Designing a minibinder against methylaspartate mutase

A tryptophan on a helix is the landmark of this site on methylaspartate mutase from Actinomycetes. A tyrosine, aliphatic side chains and a pair of glutamates follow it along the helix, and a strand and loop lie alongside.

Target sequence: MKRLVLLSSVSSDAHTWNLVYLQLLIEELGHDVVNLGACVPDGLLVESALRHGPDLVVLSTVNGHGYGDGKRVITALRAQQALRNTPVVIGGKLGVAGPLEPERVDELRAAGFDAVFGTDAGAEELRRFIGDLVPTSAGGELVT

Starting binder, 70 residues: SRTEREFIKFAREEFGMTPAEVALLMRMLWERAGGDQAHYERKLRRFMKVFRRMVAWMNGGRGEYPRENN

Predicted complex (target, then binder):
């Protein structure tokens, strides 16, 4: 039921308010958050994910570089055997002029993201995704 | 309210947010509070607390991730 969520930006993004908003949202859903903050180097993200063993990694970026940065980051995460099955999502302002083209969204998913949320994606899409996470323990809850 | 005035000042001065961004963020937090003034004000205070802790961690060289008890 209670999940551990690793929340992070990417190395090129100095924005902070989006991360704080997401932390509040995730905590209100009853989950614990490790928030790595802005300008997170890939190595710190990977090291933190390995150390904390989160049930979900949430990347948020609002600087418009989310496609390229996202591809680099997910590649680094999936290179880790321990993180191969960890759910990873990315959201925020991923394109400079607006939502990413469907082909780029598909490329991010093919690279390993379990979901990609657009700039106008409200907290509701993230809430639904977290609510749909499959229990990983042998006796996992099927409800609540 | 006094909490709302404090939040606006915080968002403008510490975040550098525009008035439009502050209004949007406050509206988002109000909606998440379900129209409950007490919940809304707790979200405003929690936002400010979480932000300050995150900034302090980033400015301190990104050592161990700070928890609620620091």
């Amino acid at each position: 039921m209670k999940r551990l969520v690793l929340l992070s930006s990417v190395s090129s993004d100095a924005h902070t308010w989006n991360l704080v908003y997401l932390q509040l949202l995730i905590e209100e859903l009853g989950h614990d958050v490790v928030n790595l903050g802005a300008c997170v180097p890939d190595g710190l993200l990977v090291e933190s994910a390995l150390r904390h063993g989160p049930d979900l990694v949430v990347l948020s970026t609002v600087n418009g570089h989310g496609y390229g940065d996202g591809k680099r980051v997910i590649t680094a995460l999936r290179a880790q055997q321990a993180l191969r099955n960890t759910p990873v999502v990315i959201g925020g302002k991923l394109g400079v002029a607006g939502p990413l083209e469907p082909e780029r969204v598909d490329e991010l998913r093919a690279a390993g993201f379990d979901a990609v949320f657009g700039t106008d994606a409200g907290a509701e899409e993230l809430r639904r995704f977290i609510g749909d996470l499959v229990p990983t323990s042998a006796g996992g809850e099927l409800v609540t | 309210s006094r909490t709302e005035r404090e939040f606006i000042k915080f968002a403008r001065e510490e975040f550098g947010m525009t008035p439009a961004e502050v209004a949007l963020l406050m509206r988002m937090l109000w909606e998440r509070a379900g129209g409950d003034q007490a919940h809304y004000e707790r979200k405003l205070r929690r936002f400010m607390k979480v932000f300050r802790r995150m900034v302090a961690w980033m400015n301190g060289g990104r050592g161990e991730y700070p928890r609620e008890n620091n």

The structures, and the direction of every shift in binding, come from computation and have not been checked by measurement. Each design is made from the best one so far, the incumbent, and compared with it. All changes are to the binder.

1. Does Phe51→Tyr push affinity up or down, given that Phe51, in the binder's third helix, rests on target Thr16 and Val20? Neither, the prediction suggests, and the starting design stays. Tyrosine touches the same residues, and its hydroxyl apparently adds nothing useful.

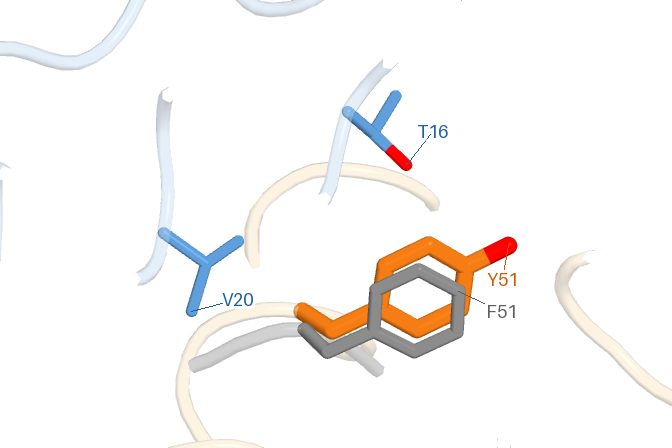
Phe51→Tyr, with the old side chain gray, the new one orange, and target Thr16 and Val20 blue. These views use one predicted model apiece and draw its polar contacts as dashes; the text goes by what most predictions agree on, which may be fewer bonds.

2. True or false: Phe51→His, at that same spot against target Thr16 and Val20, strengthens binding? True: predicted binding improves greatly, and this becomes the incumbent. Histidine keeps the packing and adds a hydrogen bond to Thr16, probably because a ring nitrogen is well placed for it. Elsewhere, binder Leu25 reaches target Trp17, and binder Arg62 bonds to the backbone of target Leu36.

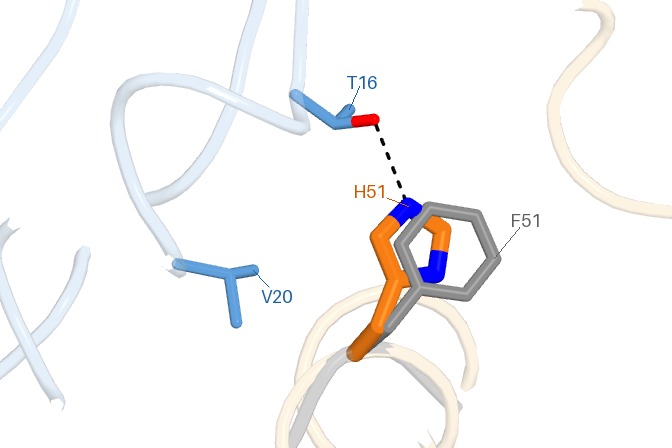
Phe51→His beside target Thr16 and Val20.

3. Is the binder improved by His51→Tyr with Asn69→His? His51 hydrogen-bonds to target Thr16 and touches Val20, while Asn69, in the binder's tail, has no steady partner. It appears not; predicted binding is far worse. Tyr51 packs without the hydrogen bond, and His69 only grazes target Asp32. The earlier designs point to the loss of His51 as the likely cause.

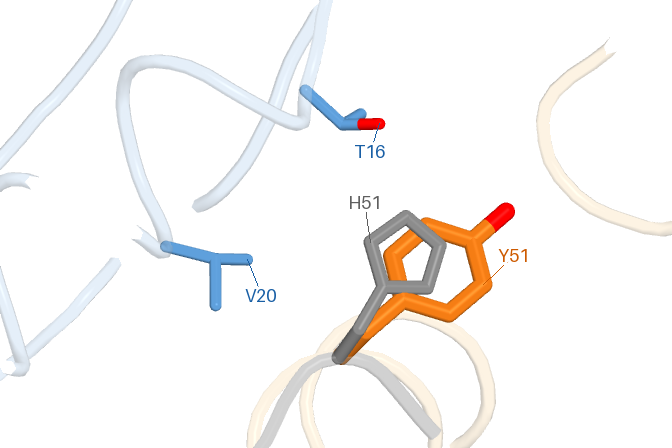
His51→Tyr beside target Thr16 and Val20.

4. How does the Arg62→Met design compare with the incumbent? Arg62, in the loop after the third helix, hydrogen-bonds to the backbone of target Leu36 and Ala38 and lies against Leu44. It is predicted to bind far more weakly. Methionine finds no lasting contact, and binder Met54 and Met58 lose target Gly37. Arginine's hydrogen-bond donors, which methionine lacks, may anchor this whole end of the interface.

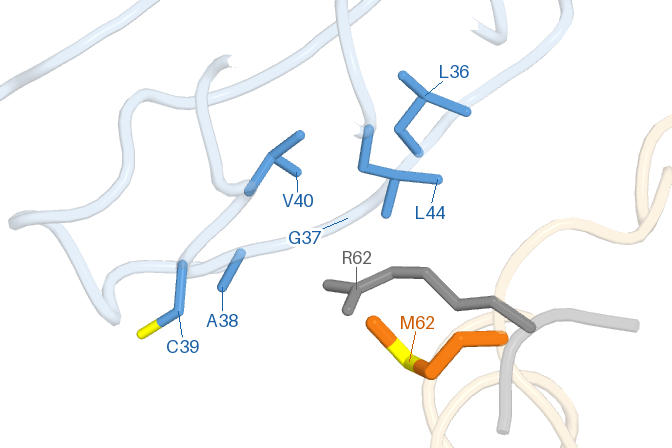
Arg62→Met near target Leu36, Gly37, Ala38 and Leu44.

5. Which way does Lys43→Tyr move affinity, when this third-helix lysine forms a salt bridge with target Glu28? Down, by prediction. Tyrosine lies against Glu28 and hydrogen-bonds to it, while binder His51 loses its packing on target Thr16. The bulky, neutral ring may fit too poorly to repay the lost charge pairing.

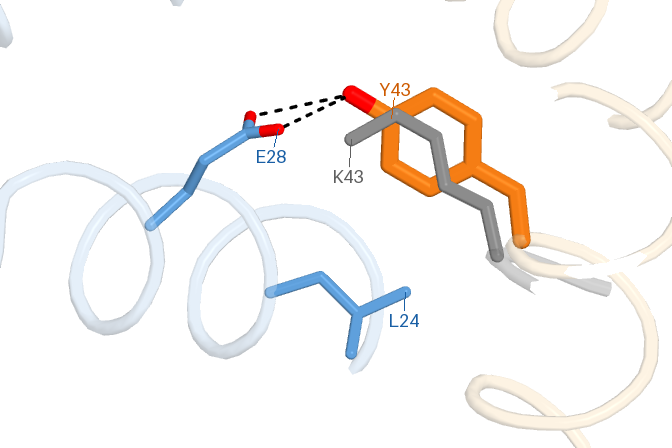
Lys43→Tyr beside target Leu24 and Glu28.

6. True or false: Tyr65→Trp tightens binding? Tyr65, in the binder's closing loop, covers target Val34 and Asn35 and hydrogen-bonds to the backbone of Val33 and Asn35. False; modelled binding gets weaker. Tryptophan preserves the packing but loses the hydrogen bonds, suggesting that the tyrosine hydroxyl helps fasten the loop to the target's strand.

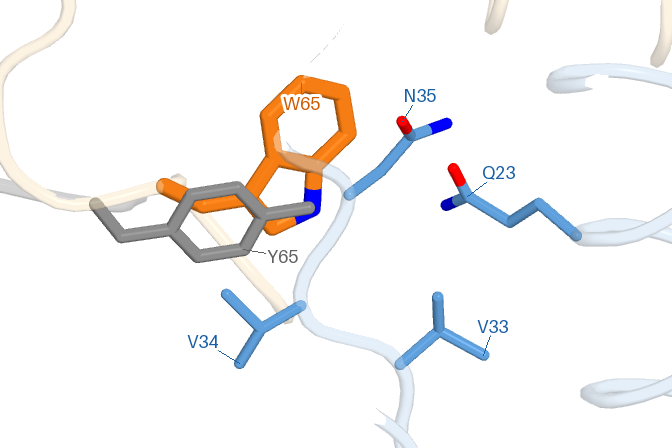
Tyr65→Trp beside target Val33, Val34 and Asn35.

7. Do Leu25→Ser and Met58→Leu improve the binder? Its Leu25, in the second helix, touches target Trp17 and Tyr21, and its Met58, in the third, meets target Gly37 and Ala38. It seems not; computed binding falls steeply. Serine only brushes Trp17, and Leu58 keeps Gly37 but misses Ala38. Both changes give up nonpolar contact, so either could be responsible.

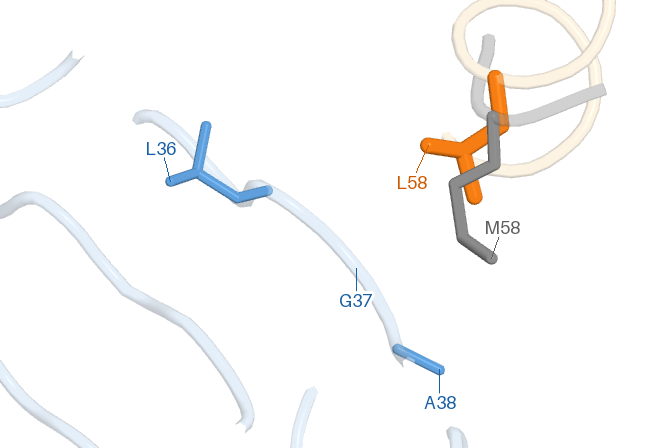
Met58→Leu near target Leu36, Gly37 and Ala38.

8. How does a design with Lys43→Leu and Arg62→Lys bind? Lys43 pairs with target Glu28, and Arg62 holds the target backbone at Leu36 and Ala38. More weakly than the incumbent, in the model. Leu43 makes only glancing contact with target Leu24 and Glu28, and Lys62 has no settled partner. Positive charge alone seems unable to reproduce arginine's contacts, though the effects of the two changes cannot be separated.

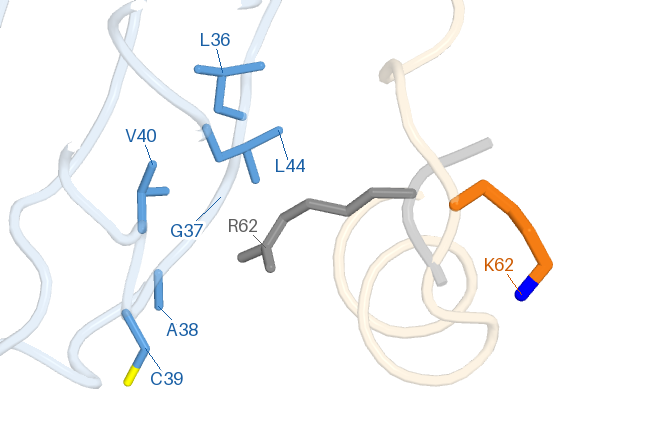
Arg62→Lys near target Leu36, Ala38 and Leu44.

9. Would you expect Arg46→Leu with Phe47→Met to raise or lower affinity? Both sit in the third helix, where Arg46 touches target Leu24 and pairs with Glu27, and Phe47 nestles among target Trp17, Val20, Tyr21 and Leu24. The prediction is lower. Leu46 retains Leu24 but cannot form the salt bridge, and Met47 no longer reaches Trp17. Either loss might account for the decline.

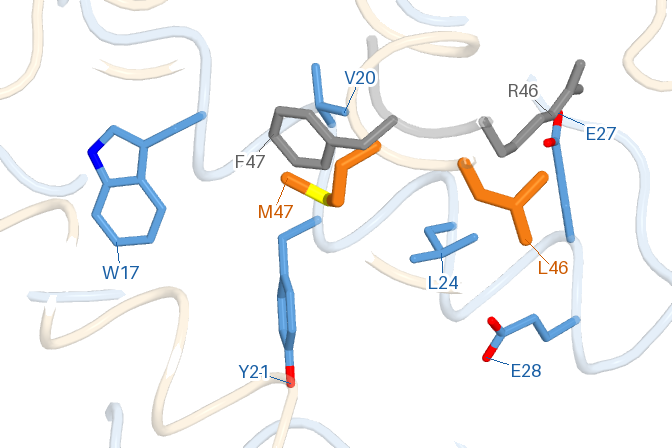
Arg46→Leu and Phe47→Met with target Trp17, Val20, Tyr21, Leu24 and Glu27.

10. True or false: Trp57→Tyr, where the third helix leans on target Leu36, strengthens binding? False; predicted binding is essentially unchanged, and the incumbent stays. Tyrosine also covers Leu36, so the smaller aromatic ring seems sufficient.

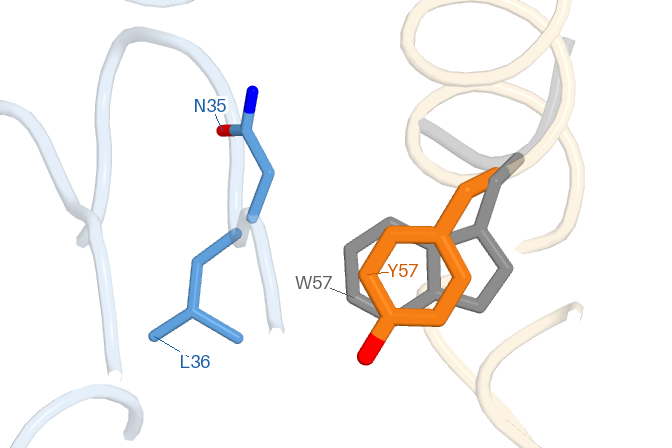
Trp57→Tyr beside target Asn35 and Leu36.

11. Is the binder better for Lys43→Thr and Phe47→Ile, which replace the partner of target Glu28 and the ring amid target Trp17, Val20, Tyr21 and Leu24? It appears not; computed binding worsens. Threonine merely skims Leu24, and isoleucine loses Trp17 and Tyr21. These short, branched side chains probably lack reach and suit a helix less well, but neither is tested alone.

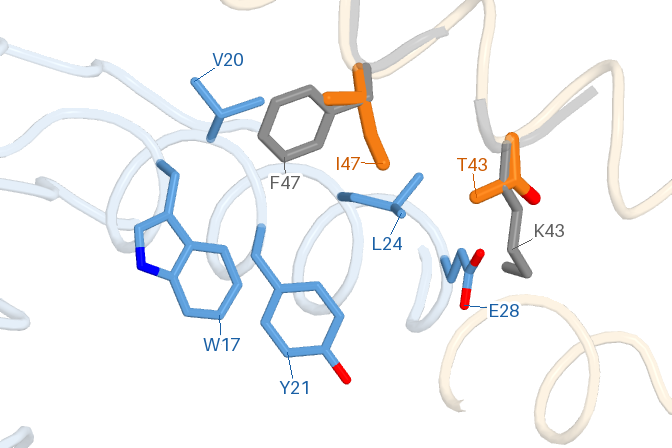
Lys43→Thr and Phe47→Ile with target Trp17, Val20, Tyr21, Leu24 and Glu28.

12. How does binding compare after Met28→Leu and Arg32→Leu? Both second-helix residues touch target Tyr21, and Arg32 also forms a salt bridge with target Glu28. The design is predicted to bind more tightly and becomes the incumbent. Leu28 stays on Tyr21, while Leu32 settles against target Leu24, Leu25 and Glu28. Covering that largely nonpolar patch may be worth more than the salt bridge, although the gain belongs to the pair.

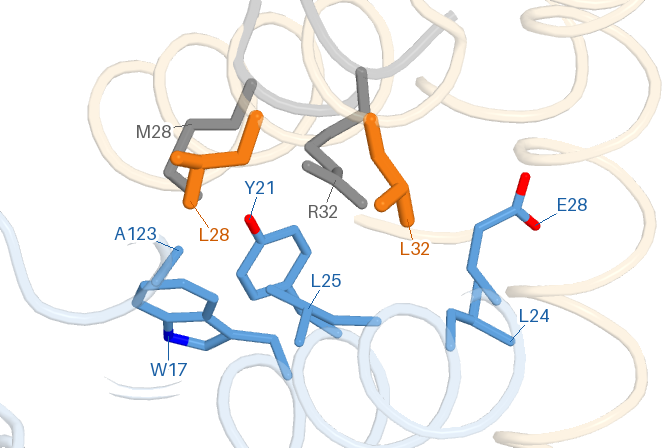
Met28→Leu and Arg32→Leu with target Tyr21, Leu24, Leu25 and Glu28.

13. Do Leu32→Phe and Met58→Arg send affinity up or down? Leu32 lies on target Leu24, Leu25 and Glu28, and Met58 on target Gly37 and Ala38. Far down, the prediction says. Phenylalanine keeps leucine's partners, but arginine hardly reaches Ala38, and binder Met54, Trp57 and Tyr65 each lose contact of some kind with the target's strand or loop. This hints that the charged side chain disturbs the packing, without clearing Phe32.

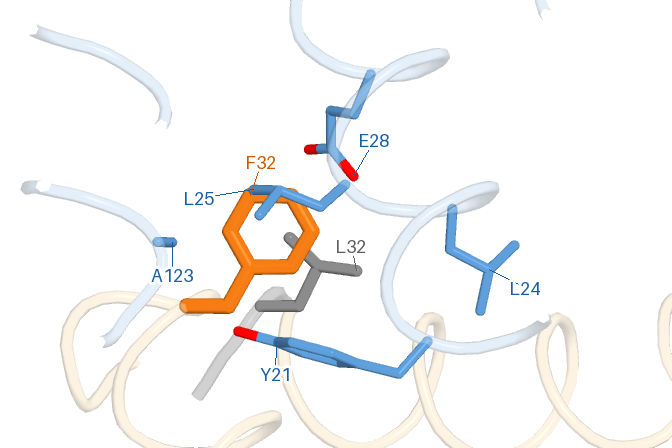
Leu32→Phe beside target Leu24, Leu25 and Glu28.

14. True or false: Leu28→Met with Lys43→Leu strengthens binding, given that Leu28 touches target Tyr21 and Lys43 pairs with target Glu28? True; modelled binding improves, and both changes pass into the incumbent. The restored methionine still meets Tyr21, and Leu43 rests against Glu28 in place of the salt bridge. These contacts do not clearly explain the gain. Leucine may suit a neighborhood that now includes binder Leu32, but its share is not isolated.

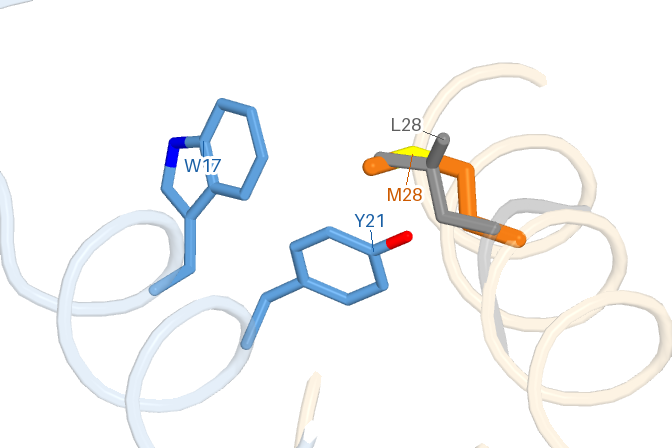
Leu28→Met beside target Trp17 and Tyr21.

15. Is the binder improved by Met58→Phe, at the position lying over target Gly37 and Ala38? Apparently not; predicted binding weakens. Phenylalanine makes no stable contact, and binder Arg62 slips off target Leu44. A rigid ring probably follows this loop less well than a slender, flexible methionine.

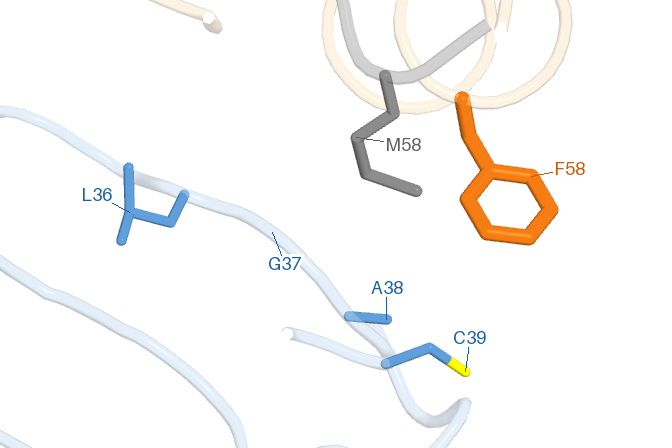
Met58→Phe near target Leu36, Gly37, Ala38 and Cys39.

16. How does a design carrying His39→Lys and Arg46→Tyr compare with the incumbent? In the third helix, His39 hydrogen-bonds to target Glu28, while Arg46 touches target Leu24 and pairs with Glu27. It is expected to bind more weakly. Lys39 gains a salt bridge to Glu28, but binder Leu43 loses its contact there, and Tyr46 keeps Leu24 while offering Glu27 only a hydrogen bond. The new charge pair may not make up for the old one, though either change could be the cause.

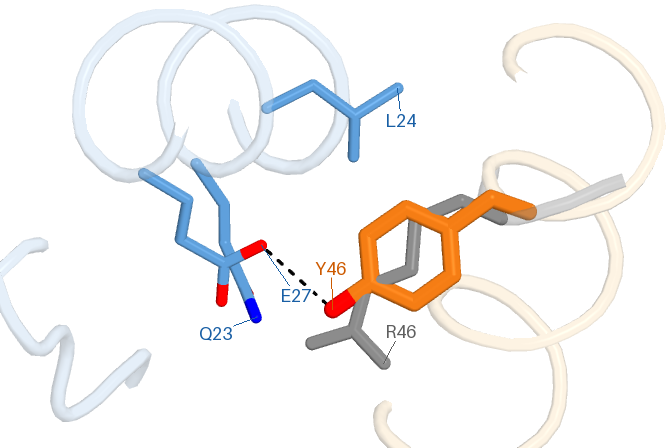
Arg46→Tyr beside target Gln23, Leu24 and Glu27.

17. In which direction do Met54→Asn and Tyr65→Leu take affinity? Met54, in the third helix, spans target Thr16, Val20, Asn35 and Gly37, and Tyr65 lies along target Val34 and Asn35, bonding to the latter's backbone. Downward, as computed. Asparagine touches the target only faintly, leucine has no steady contact, and binder His51 loses its hydrogen bond to Thr16. Both replacements are probably too short to fill the space they inherit.

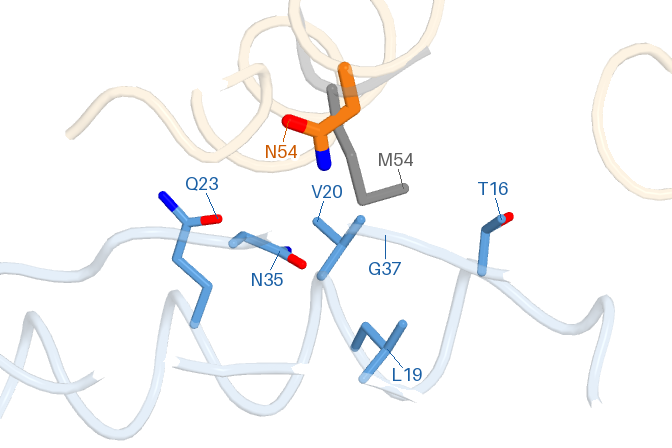
Met54→Asn among target Thr16, Val20, Gln23, Asn35 and Gly37.

18. True or false: Val50→Trp, where the third helix meets target Val20 and Gln23, strengthens binding? False; predicted binding becomes much weaker. Despite its size, tryptophan only grazes those residues, and a new salt bridge from binder Arg46 to target Glu28 does not compensate. There is probably too little room between the helices for so large a ring.

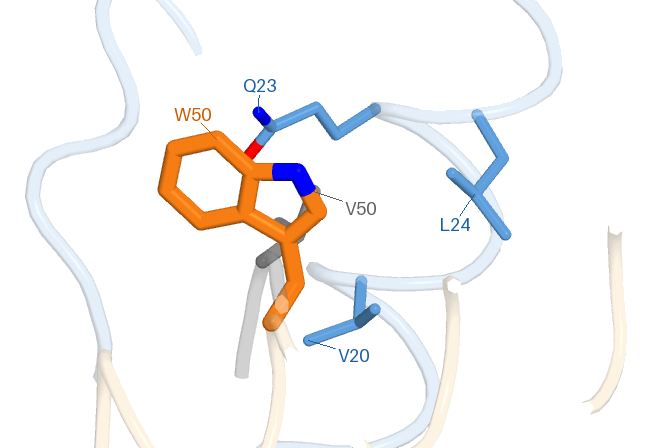
Val50→Trp beside target Val20, Gln23 and Leu24.

The best design overall is number 14, which differs from the start by Arg32→Leu, Lys43→Leu and Phe51→His. It is predicted to bind far better than the start, and its interface is modelled with confidence.

Its sequence: SRTEREFIKFAREEFGMTPAEVALLMRMLWELAGGDQAHYERLLRRFMKVHRRMVAWMNGGRGEYPRENN

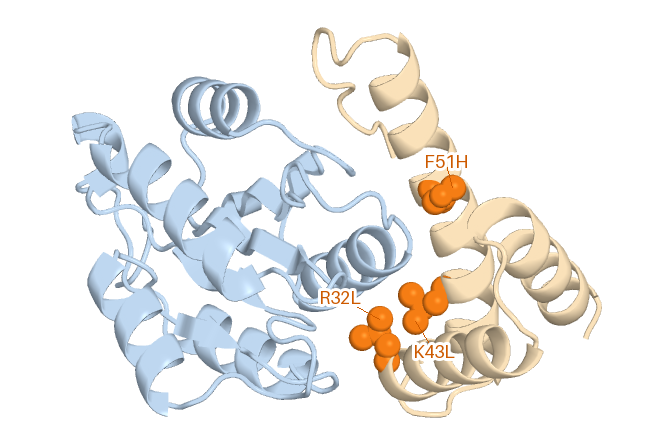
The whole final complex, with the target pale blue, the binder pale orange and the side chains that differ from the start as orange spheres.

Along the target's helix, the predictions favor a mostly nonpolar binder face. Binder Phe47 spans target Trp17, Val20, Tyr21 and Leu24, supported by methionine at binder position 28, leucines at 32 and 43, and a compact valine at 50. The clearest single gain comes from histidine at 51, which can hydrogen-bond to target Thr16. At the acidic end of the site, the favored design pairs binder Arg46 with target Glu27 and binder His39 with target Glu28. The evidence for positions 28, 32, 39, 46 and 47, and for leucine at 43, comes only from paired changes.

Against the target's strand and loop, the predictions favor flexible methionines at binder positions 54 and 58, tryptophan or tyrosine at 57, and Arg62 and Tyr65 to hydrogen-bond with the target backbone. They argue against bulk at 50, tyrosine at 43, a rigid ring at 58, and replacements at 51, 62 or 65 that give up those side chains' hydrogen bonds.